# Editing a minibinder against a Leptospira DUF1579 protein

How can a small helical protein cover a surface where aromatic rings and glycines lie among charged side chains? It has to shield the rings from water without burying charges that lack a partner. That was the problem posed by this site on a DUF1579 domain-containing protein from Leptospira. All structures and binding effects described here were computed, and none was measured in a laboratory.

The target sequence: MGKEKFETSKREGIHKEFESFVGNWKGVNQMMFKEGEVTDESPISGSIKLVLGGRFLLHEYKGSYAGESLEGIAIYGYHIDRKRYESAWIESFGMGSGILFSQGESGVPDFSFTGHYGGETPETKWGWKTHLEKDGENKLIIFSQNLRPTGEKAGGVRILYDRVS

The starting minibinder, of 84 residues: MDLVERIVDEVFEKTKLKFEKEKEIREALLEFLYENENASPDQIKSAFTHFLEYLKKNFPDEDEEDIEELFNAFFFLVFLYRIR

Predicted complex (target, then binder):
């Protein structure tokens, strides 16, 4: 049922566009505690690969902050029938032993998705919205925005990648 | 140095913010960390839900954007150092 739709997407659709993210990447991880102001910048490197026949991107990375090692693994996908990006993310920084599942809005063209964490009720959960954006063939921006339960921006983290290979 | 004190020191080092009531603000951050010393990651995230408004209410003569930046830094640095 989905095989023909996936092959079409791989040939000429969103899954074809995934190919442009593949590579070995090196750059900086920026922290912003106020919009528009970078208050910390640390080295980061990672790889992005196509897996499961091109259905998903696998992003593995290692960075640092103030001499402390940080690492993570993310899977990015596009759900064809629901017309949304999705992700699962594990990392050694803020999630502890949890997995952050995130999804975009249906029909939105941006490579973006939001997960929710913490809080005792849905109204007190925080948001973590991530956006991937290519800047030519050799530059990739991955920006994550922390969101208060009210939806207000509460700082963020931005990876500025340059392709190594 | 105690981890709690290191976190608070780094908040001020990274933001470079100046406050009229800096001592009292430092004490509020320290007290938050001590009250949540044994909190799980979910518990401390819940505690943060109300802490920004507490700071705004208790330090109304301080620049609101500076309080928000301080809080955002505090939030991220707590996760960086405590929840690994």
């Amino acid at each position: 049922m989905g095989k023909e739709k996936f092959e079409t997407s791989k040939r000429e659709g969103i899954h074809k566009e995934f190919e442009s993210f593949v590579g070995n990447w090196k750059g900086v991880n920026q922290m912003m505690f106020k919009e528009g102001e970078v208050t910390d910048e640390s080295p980061i490197s990672g790889s992005i690969k196509l897996v499961l026949g091109g259905r998903f991107l696998l992003h593995e990375y290692k960075g640092s902050y103030a001499g402390e090692s940080l690492e993570g693994i993310a899977i990015y996908g596009y759900h064809i029938d629901r017309k949304r990006y999705e992700s699962a993310w594990i990392e050694s920084f803020g999630m502890g032993s949890g997995i952050l599942f995130s999804q975009g809005e249906s029909g939105v063209p941006d490579f973006s998705f939001t997960g929710h964490y913490g809080g005792e009720t849905p109204e007190t959960k925080w948001g973590w919205k991530t956006h991937l954006e290519k800047d030519g063939e050799n530059k990739l921006i991955i920006f994550s925005q922390n969101l208060r339960p009210t939806g207000e921006k509460a700082g963020g983290v931005r990876i500025l990648y340059d392709r190594v290979s | 140095m105690d981890l709690v004190e290191r976190i608070v020191d780094e908040v001020f080092e990274k933001t470079k913010l100046k406050f009229e009531k800096e001592k009292e603000i430092r004490e509020a951050l320290l007290e938050f960390l001590y009250e949540n010393e044994n909190a799980s990651p979910d518990q401390i995230k819940s505690a943060f839900t109300h802490f920004l408004e507490y700071l705004k209410k208790n330090f109304p003569d301080e620049d609101e954007e500076d309080i928000e930046e301080l809080f955002n830094a505090f939030f991220f640095l707590v996760f960086l150092y405590r929840i690994r």

The binder's helix 3 lay against target Y117, G118, E120, T124 and R148, while helix 4 met target aromatics including F33, Y65, W126 and W128. A script made each new design by editing the reference, meaning the best design so far.

1. The edit A73L enlarged a helix 4 alanine that rested against target F33. It was predicted to destabilize the complex severely, and the starting design remained the reference. The binder could no longer be placed reliably, so there were no new contacts to inspect. Most likely, the space beside that ring admitted a methyl group but not a branched leucine.

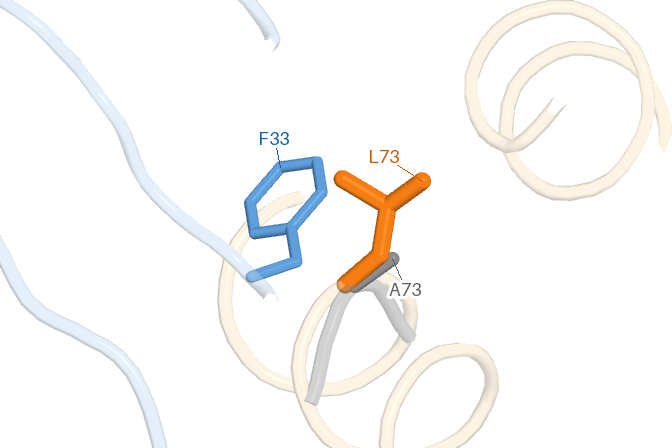
A73L laid onto the reference pose near target F33, with the old side chain gray, the new one orange and the target blue. The close-ups each come from a single predicted structure, whose polar contacts are dashed; the description keeps to bonds found in a majority of the models.

2. This design combined F48A, E65L and E69D. Binder F48 had grazed target W126, E65 had formed a salt bridge with target K34, and E69 had lain against target F33 and K34. The edits were expected to hurt badly and were dropped. No dependable binding geometry emerged. Losing a ring, removing a charge pair or shortening an acid could each have contributed.

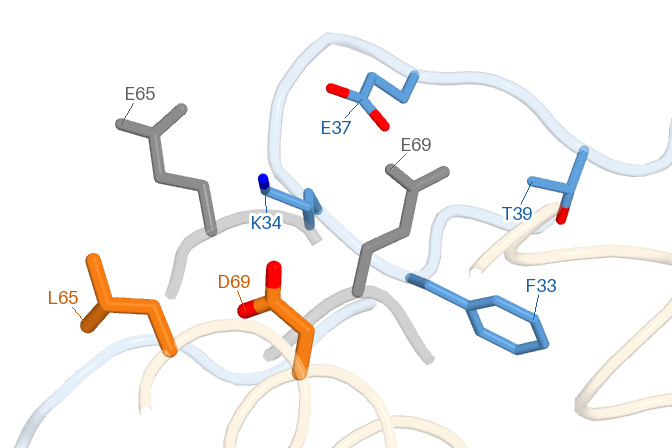
E69D and E65L beside target F33, K34, E37 and T39.

3. On helix 4, L77F replaced a leucine that touched target Y65. The edit was predicted to stabilize the complex, and this design became the reference. The new ring reached target M31, F33 and A66, while binder F76 picked up target Y65. Broader nonpolar packing probably outweighed the loss of a salt bridge between binder R84 and target E68.

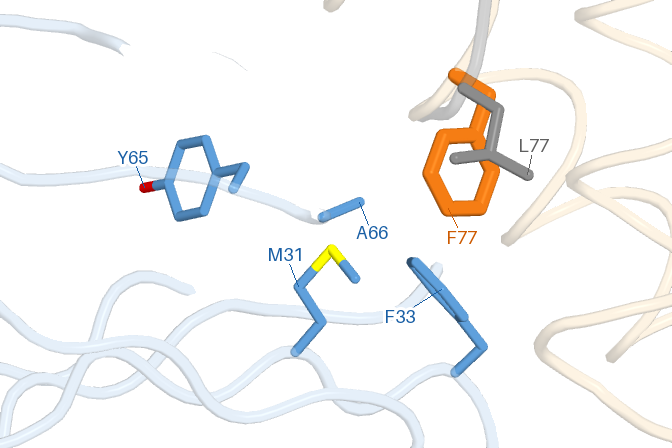
L77F among target M31, F33, Y65 and A66.

4. Next came S46T and L52M on helix 3. The serine had hydrogen-bonded to the backbone of target E120, and the leucine had leaned on target R148. Together they were expected to help, and both were carried forward. T46 kept the backbone bond, added hydrogen bonds to target E120 and T124, and nestled against the latter. M52 stayed on target R148, although binder N72 lost its bond to that arginine. Threonine's extra methyl may have steadied its hydroxyl, but neither edit was tried alone.

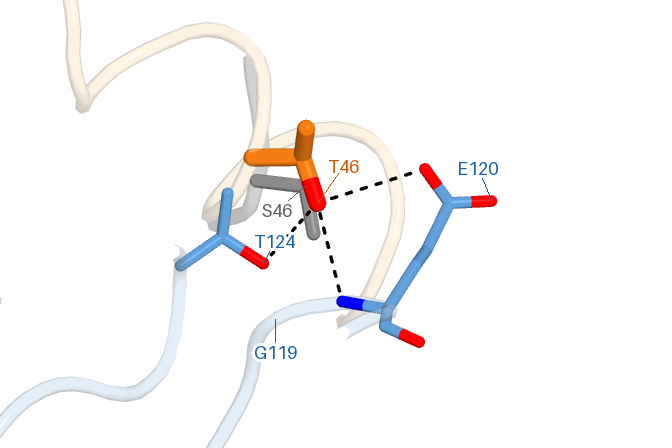
S46T beside target G119, E120 and T124.

5. L80R and R84N altered the binder's C-terminal end, where L80 had contacted target Y65, E68 and F93, and R84 had only skimmed the surface. The pair was predicted to destabilize the complex and was set aside. R80 still met target Y65 and F93, but binder F77 lost target M31 and A66, and binder T46 lost a hydrogen bond. A charge may have suited this aromatic patch less well than leucine.

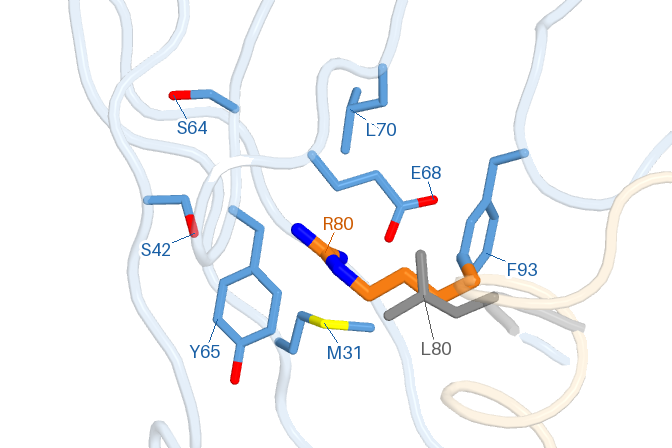
L80R with nearby target residues, including Y65, E68 and F93.

6. K16G, P41E and R84N changed a loop lysine and a helix 3 proline, neither in lasting contact with the target, along with the loosely touching terminal arginine. The edits were expected neither to help nor to hurt, so the reference stood. E41 merely brushed target G94, and N84 target S92, which suggested that these peripheral positions contributed little.

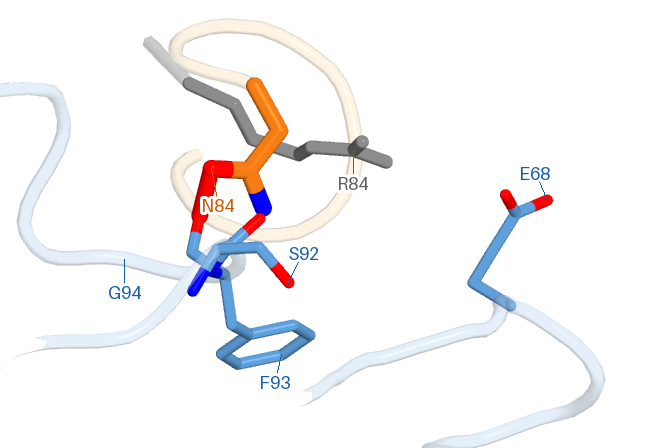
R84N near target E68, S92, F93 and G94.

7. K45Q, M52R and E69W came together. K45 had lain on target Y117 and G118, M52 on target R148, and E69 on target F33 and K34. A large destabilization was predicted, and none was kept. Q45 and W69 held those neighbors, while R52 gained a salt bridge to target E152 but sat near the positive target R148. Binder T46 also lost a hydrogen bond to target E120. Repulsion was one plausible cause, though the edits could not be separated.

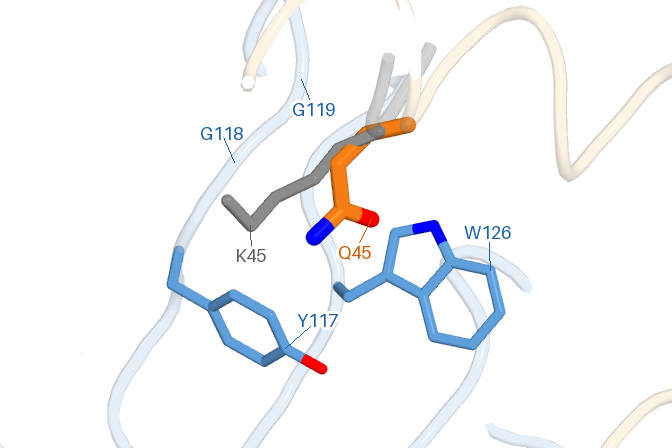
K45Q beside target Y117, G118, G119 and W126.

8. Another design carried P41E, Q43E and F79A. P41 had no lasting partner, Q43 had touched target E120, and F79 had only grazed target F93 and G94. The combination was expected to help and became the reference. Binder K45 now pressed on target W126 and binder T49 hydrogen-bonded to it, while F77 gave up target M31 and A66. Helix 3 may have settled differently, but the edited residues' own contacts did not explain the gain: E41 and A79 hardly met the target, and E43 sat beside a like charge.

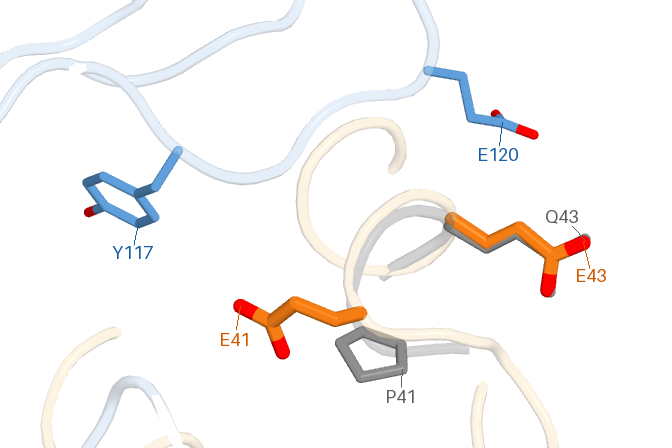
Q43E and P41E with target Y117 and E120.

9. D42N and F77W replaced an aspartate lying against target G119 and E120 and a phenylalanine resting on target F33. This design was predicted to destabilize the complex and was not adopted. W77 added target M31 and A66, but N42 retained only target G119, and binder T46 lost its bonds to target E120. The looser hold on that loop may have cost more than the bigger ring returned.

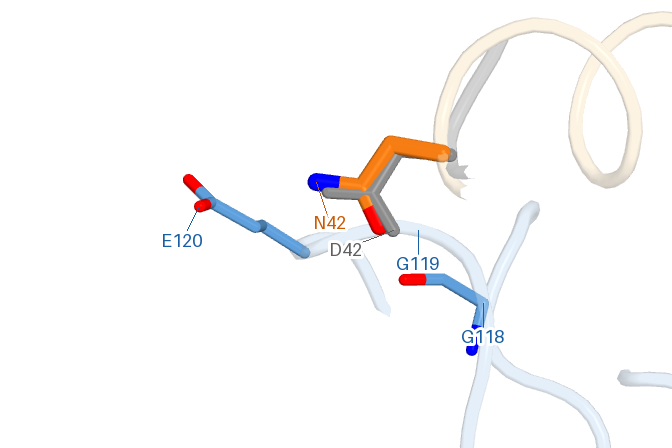
D42N beside target G118, G119 and E120.

10. K45T was tried with L80R and R84N. K45 had contacted target Y117, G118 and W126, L80 had touched target F93, and R84 had no regular partner. Predicted stability was essentially unchanged, and the reference stayed. T45 hydrogen-bonded to the backbone of target G119, N84 to that of target F93, and R80 moved to target A66. The new bonds might have offset a cost from the arginine.

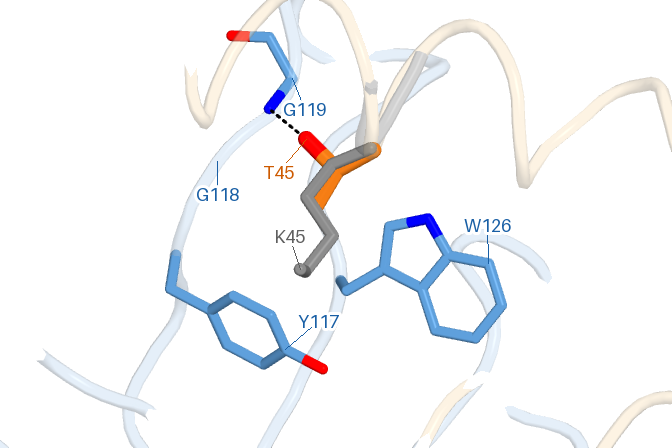
K45T beside target Y117, G118, G119 and W126.

11. R84N was then made alone, on a terminal residue with no persistent target contact. It was expected to make no real difference and was not retained. The asparagine found no partner either. This pointed toward L80R as the liability in design 5, although the reference had changed since then.

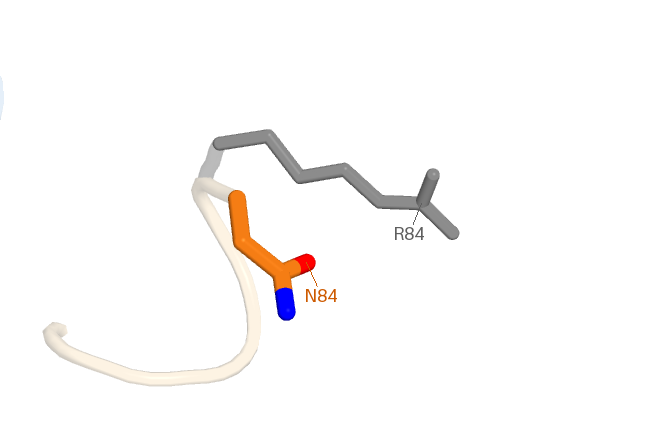
R84N, with no target residue near enough to be drawn.

12. E43R and F77K introduced positive charges where E43 had sat beside target E120 and F77 had rested on target F33. The pair was expected to hurt and was discarded. R43 scarcely reached target E120 and formed no salt bridge, while K77 left target F33. Lost aromatic packing seemed the likelier cause.

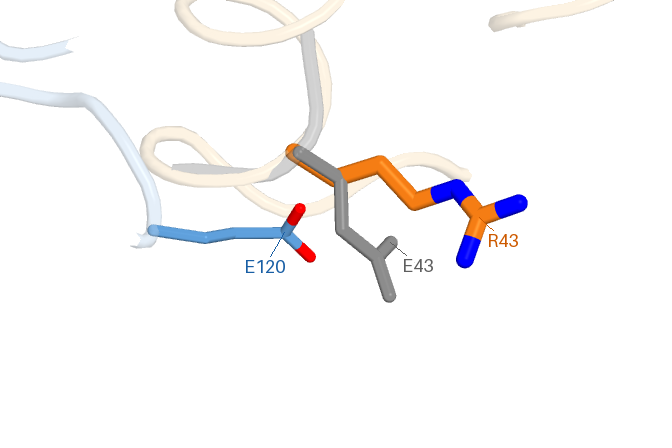
E43R near target E120.

13. K14F and D42E changed a helix 1 lysine salt-bridged to target D40 and the aspartate against target G119 and E120. They were predicted to destabilize the complex greatly, so the reference was unchanged. The model gave no trustworthy arrangement of the two chains. Phenylalanine could not have preserved the charge pair, though the longer acid might also have crowded the target loop.

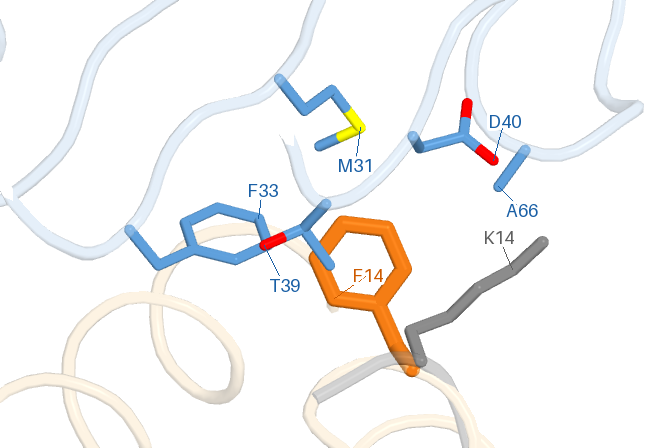
K14F laid onto the reference pose near target M31, F33, T39, D40 and A66.

14. T49V, M52K and E69K followed. T49 had hydrogen-bonded to target W126, M52 had lain along target R148, and E69 had touched target F33 and K34 near the acidic E37. These edits were expected to hurt and were left behind. Valine kept the packing but lacked a hydroxyl for the bond, and K52 put a positive charge beside target R148. Such costs apparently outweighed a new salt bridge from K69 to target E37.

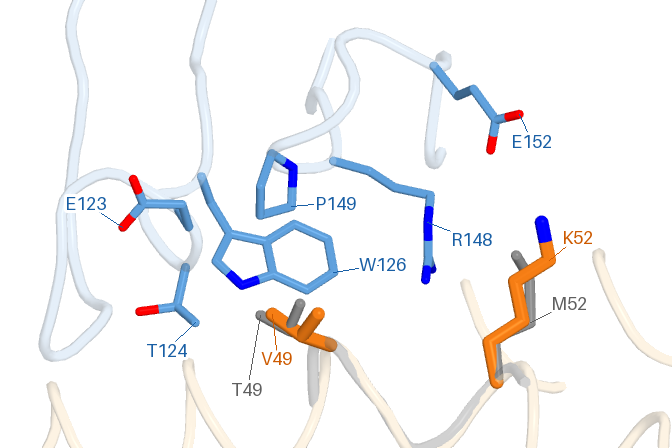
T49V and M52K among target residues including T124, W126, R148 and P149.

15. T49I, N72W and F75T spanned both main contact helices. T49 had bonded to target W126, N72 had bonded to the backbone of target F33 while fitting against A154 and G155, and F75 had met target Y117 and W126. The prediction was a severe destabilization, and all were rejected. With no credible bound structure, the cause remained open: lost hydrogen bonds, a bulky tryptophan against the target strand, or the missing phenyl ring.

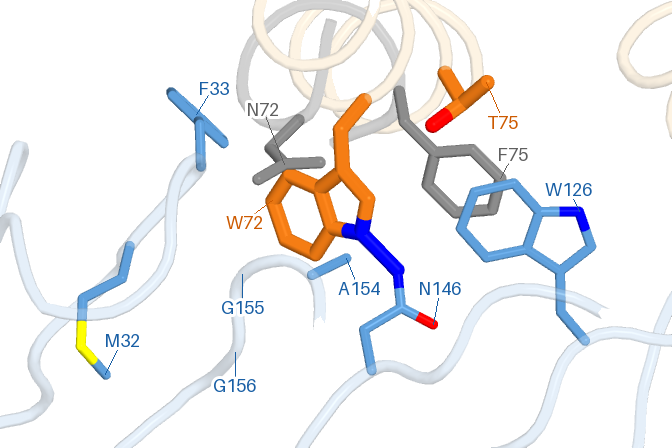
N72W and F75T with target residues including F33, W126, A154 and G155.

16. F75L alone replaced the ring that lay against target Y117 and W126. It was expected to hurt greatly, and phenylalanine stayed. Leucine reached only target W126, and binder T49 lost both its bond to that tryptophan and its contact with target P149. Being nonpolar was apparently insufficient here without the reach and flat face of a ring.

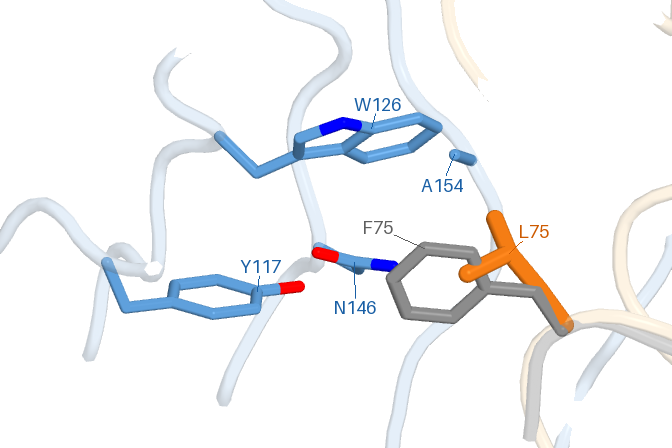
F75L among target Y117, W126, N146 and A154.

17. E69R reversed the charge of the glutamate that lay on target F33 and K34, close to E37. The edit was predicted to destabilize the complex and was not kept. Arginine formed a salt bridge with target E37, but lost target F33 and sat near the positive target K34. It probably traded one repulsion for another while giving up packing.

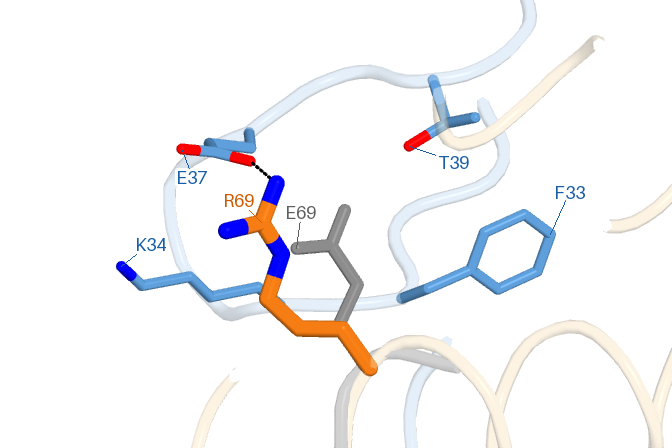
E69R beside target F33, K34, E37 and T39.

Design 8 was the best overall, carrying P41E, Q43E, S46T, L52M, L77F and F79A. It was predicted to form a far more stable complex than the starting design, with a confidently modelled interface.

Its sequence: MDLVERIVDEVFEKTKLKFEKEKEIREALLEFLYENENASEDEIKTAFTHFMEYLKKNFPDEDEEDIEELFNAFFFFVALYRIR

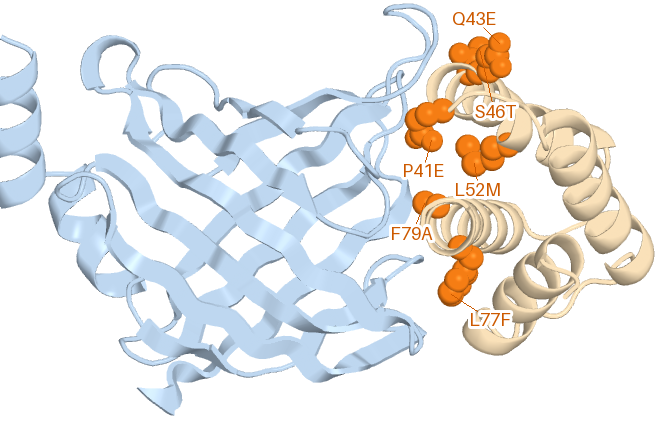
The whole final complex, with the target pale blue, the binder pale orange and side chains that differ from the start as orange spheres.

So what did this target want? On binder helix 4, the predictions favored rings against rings: F75 on target Y117 and W126, and F77 on target F33, with a small alanine at 73. Binder F71 and F76 met target W126 and W128, respectively, though neither was varied. Leucine seemed preferable to arginine at 80, and binder N72 supplied a hydrogen bond to the target backbone.

On helix 3, the favored design used threonines at 46 and 49 to bond with target E120, T124 and W126, and an uncharged methionine at 52 beside target R148. It also kept binder D42 against the target loop and, on helix 1, K14 paired with target D40. These preferences came from combined edits and were less certain.

The predictions argued against added bulk at binder position 73, removing the ring at 75, and positive charge at 69 or, more tentatively, at 52 and 77. New salt bridges did not rescue designs that gave up packing or hydrogen bonds elsewhere.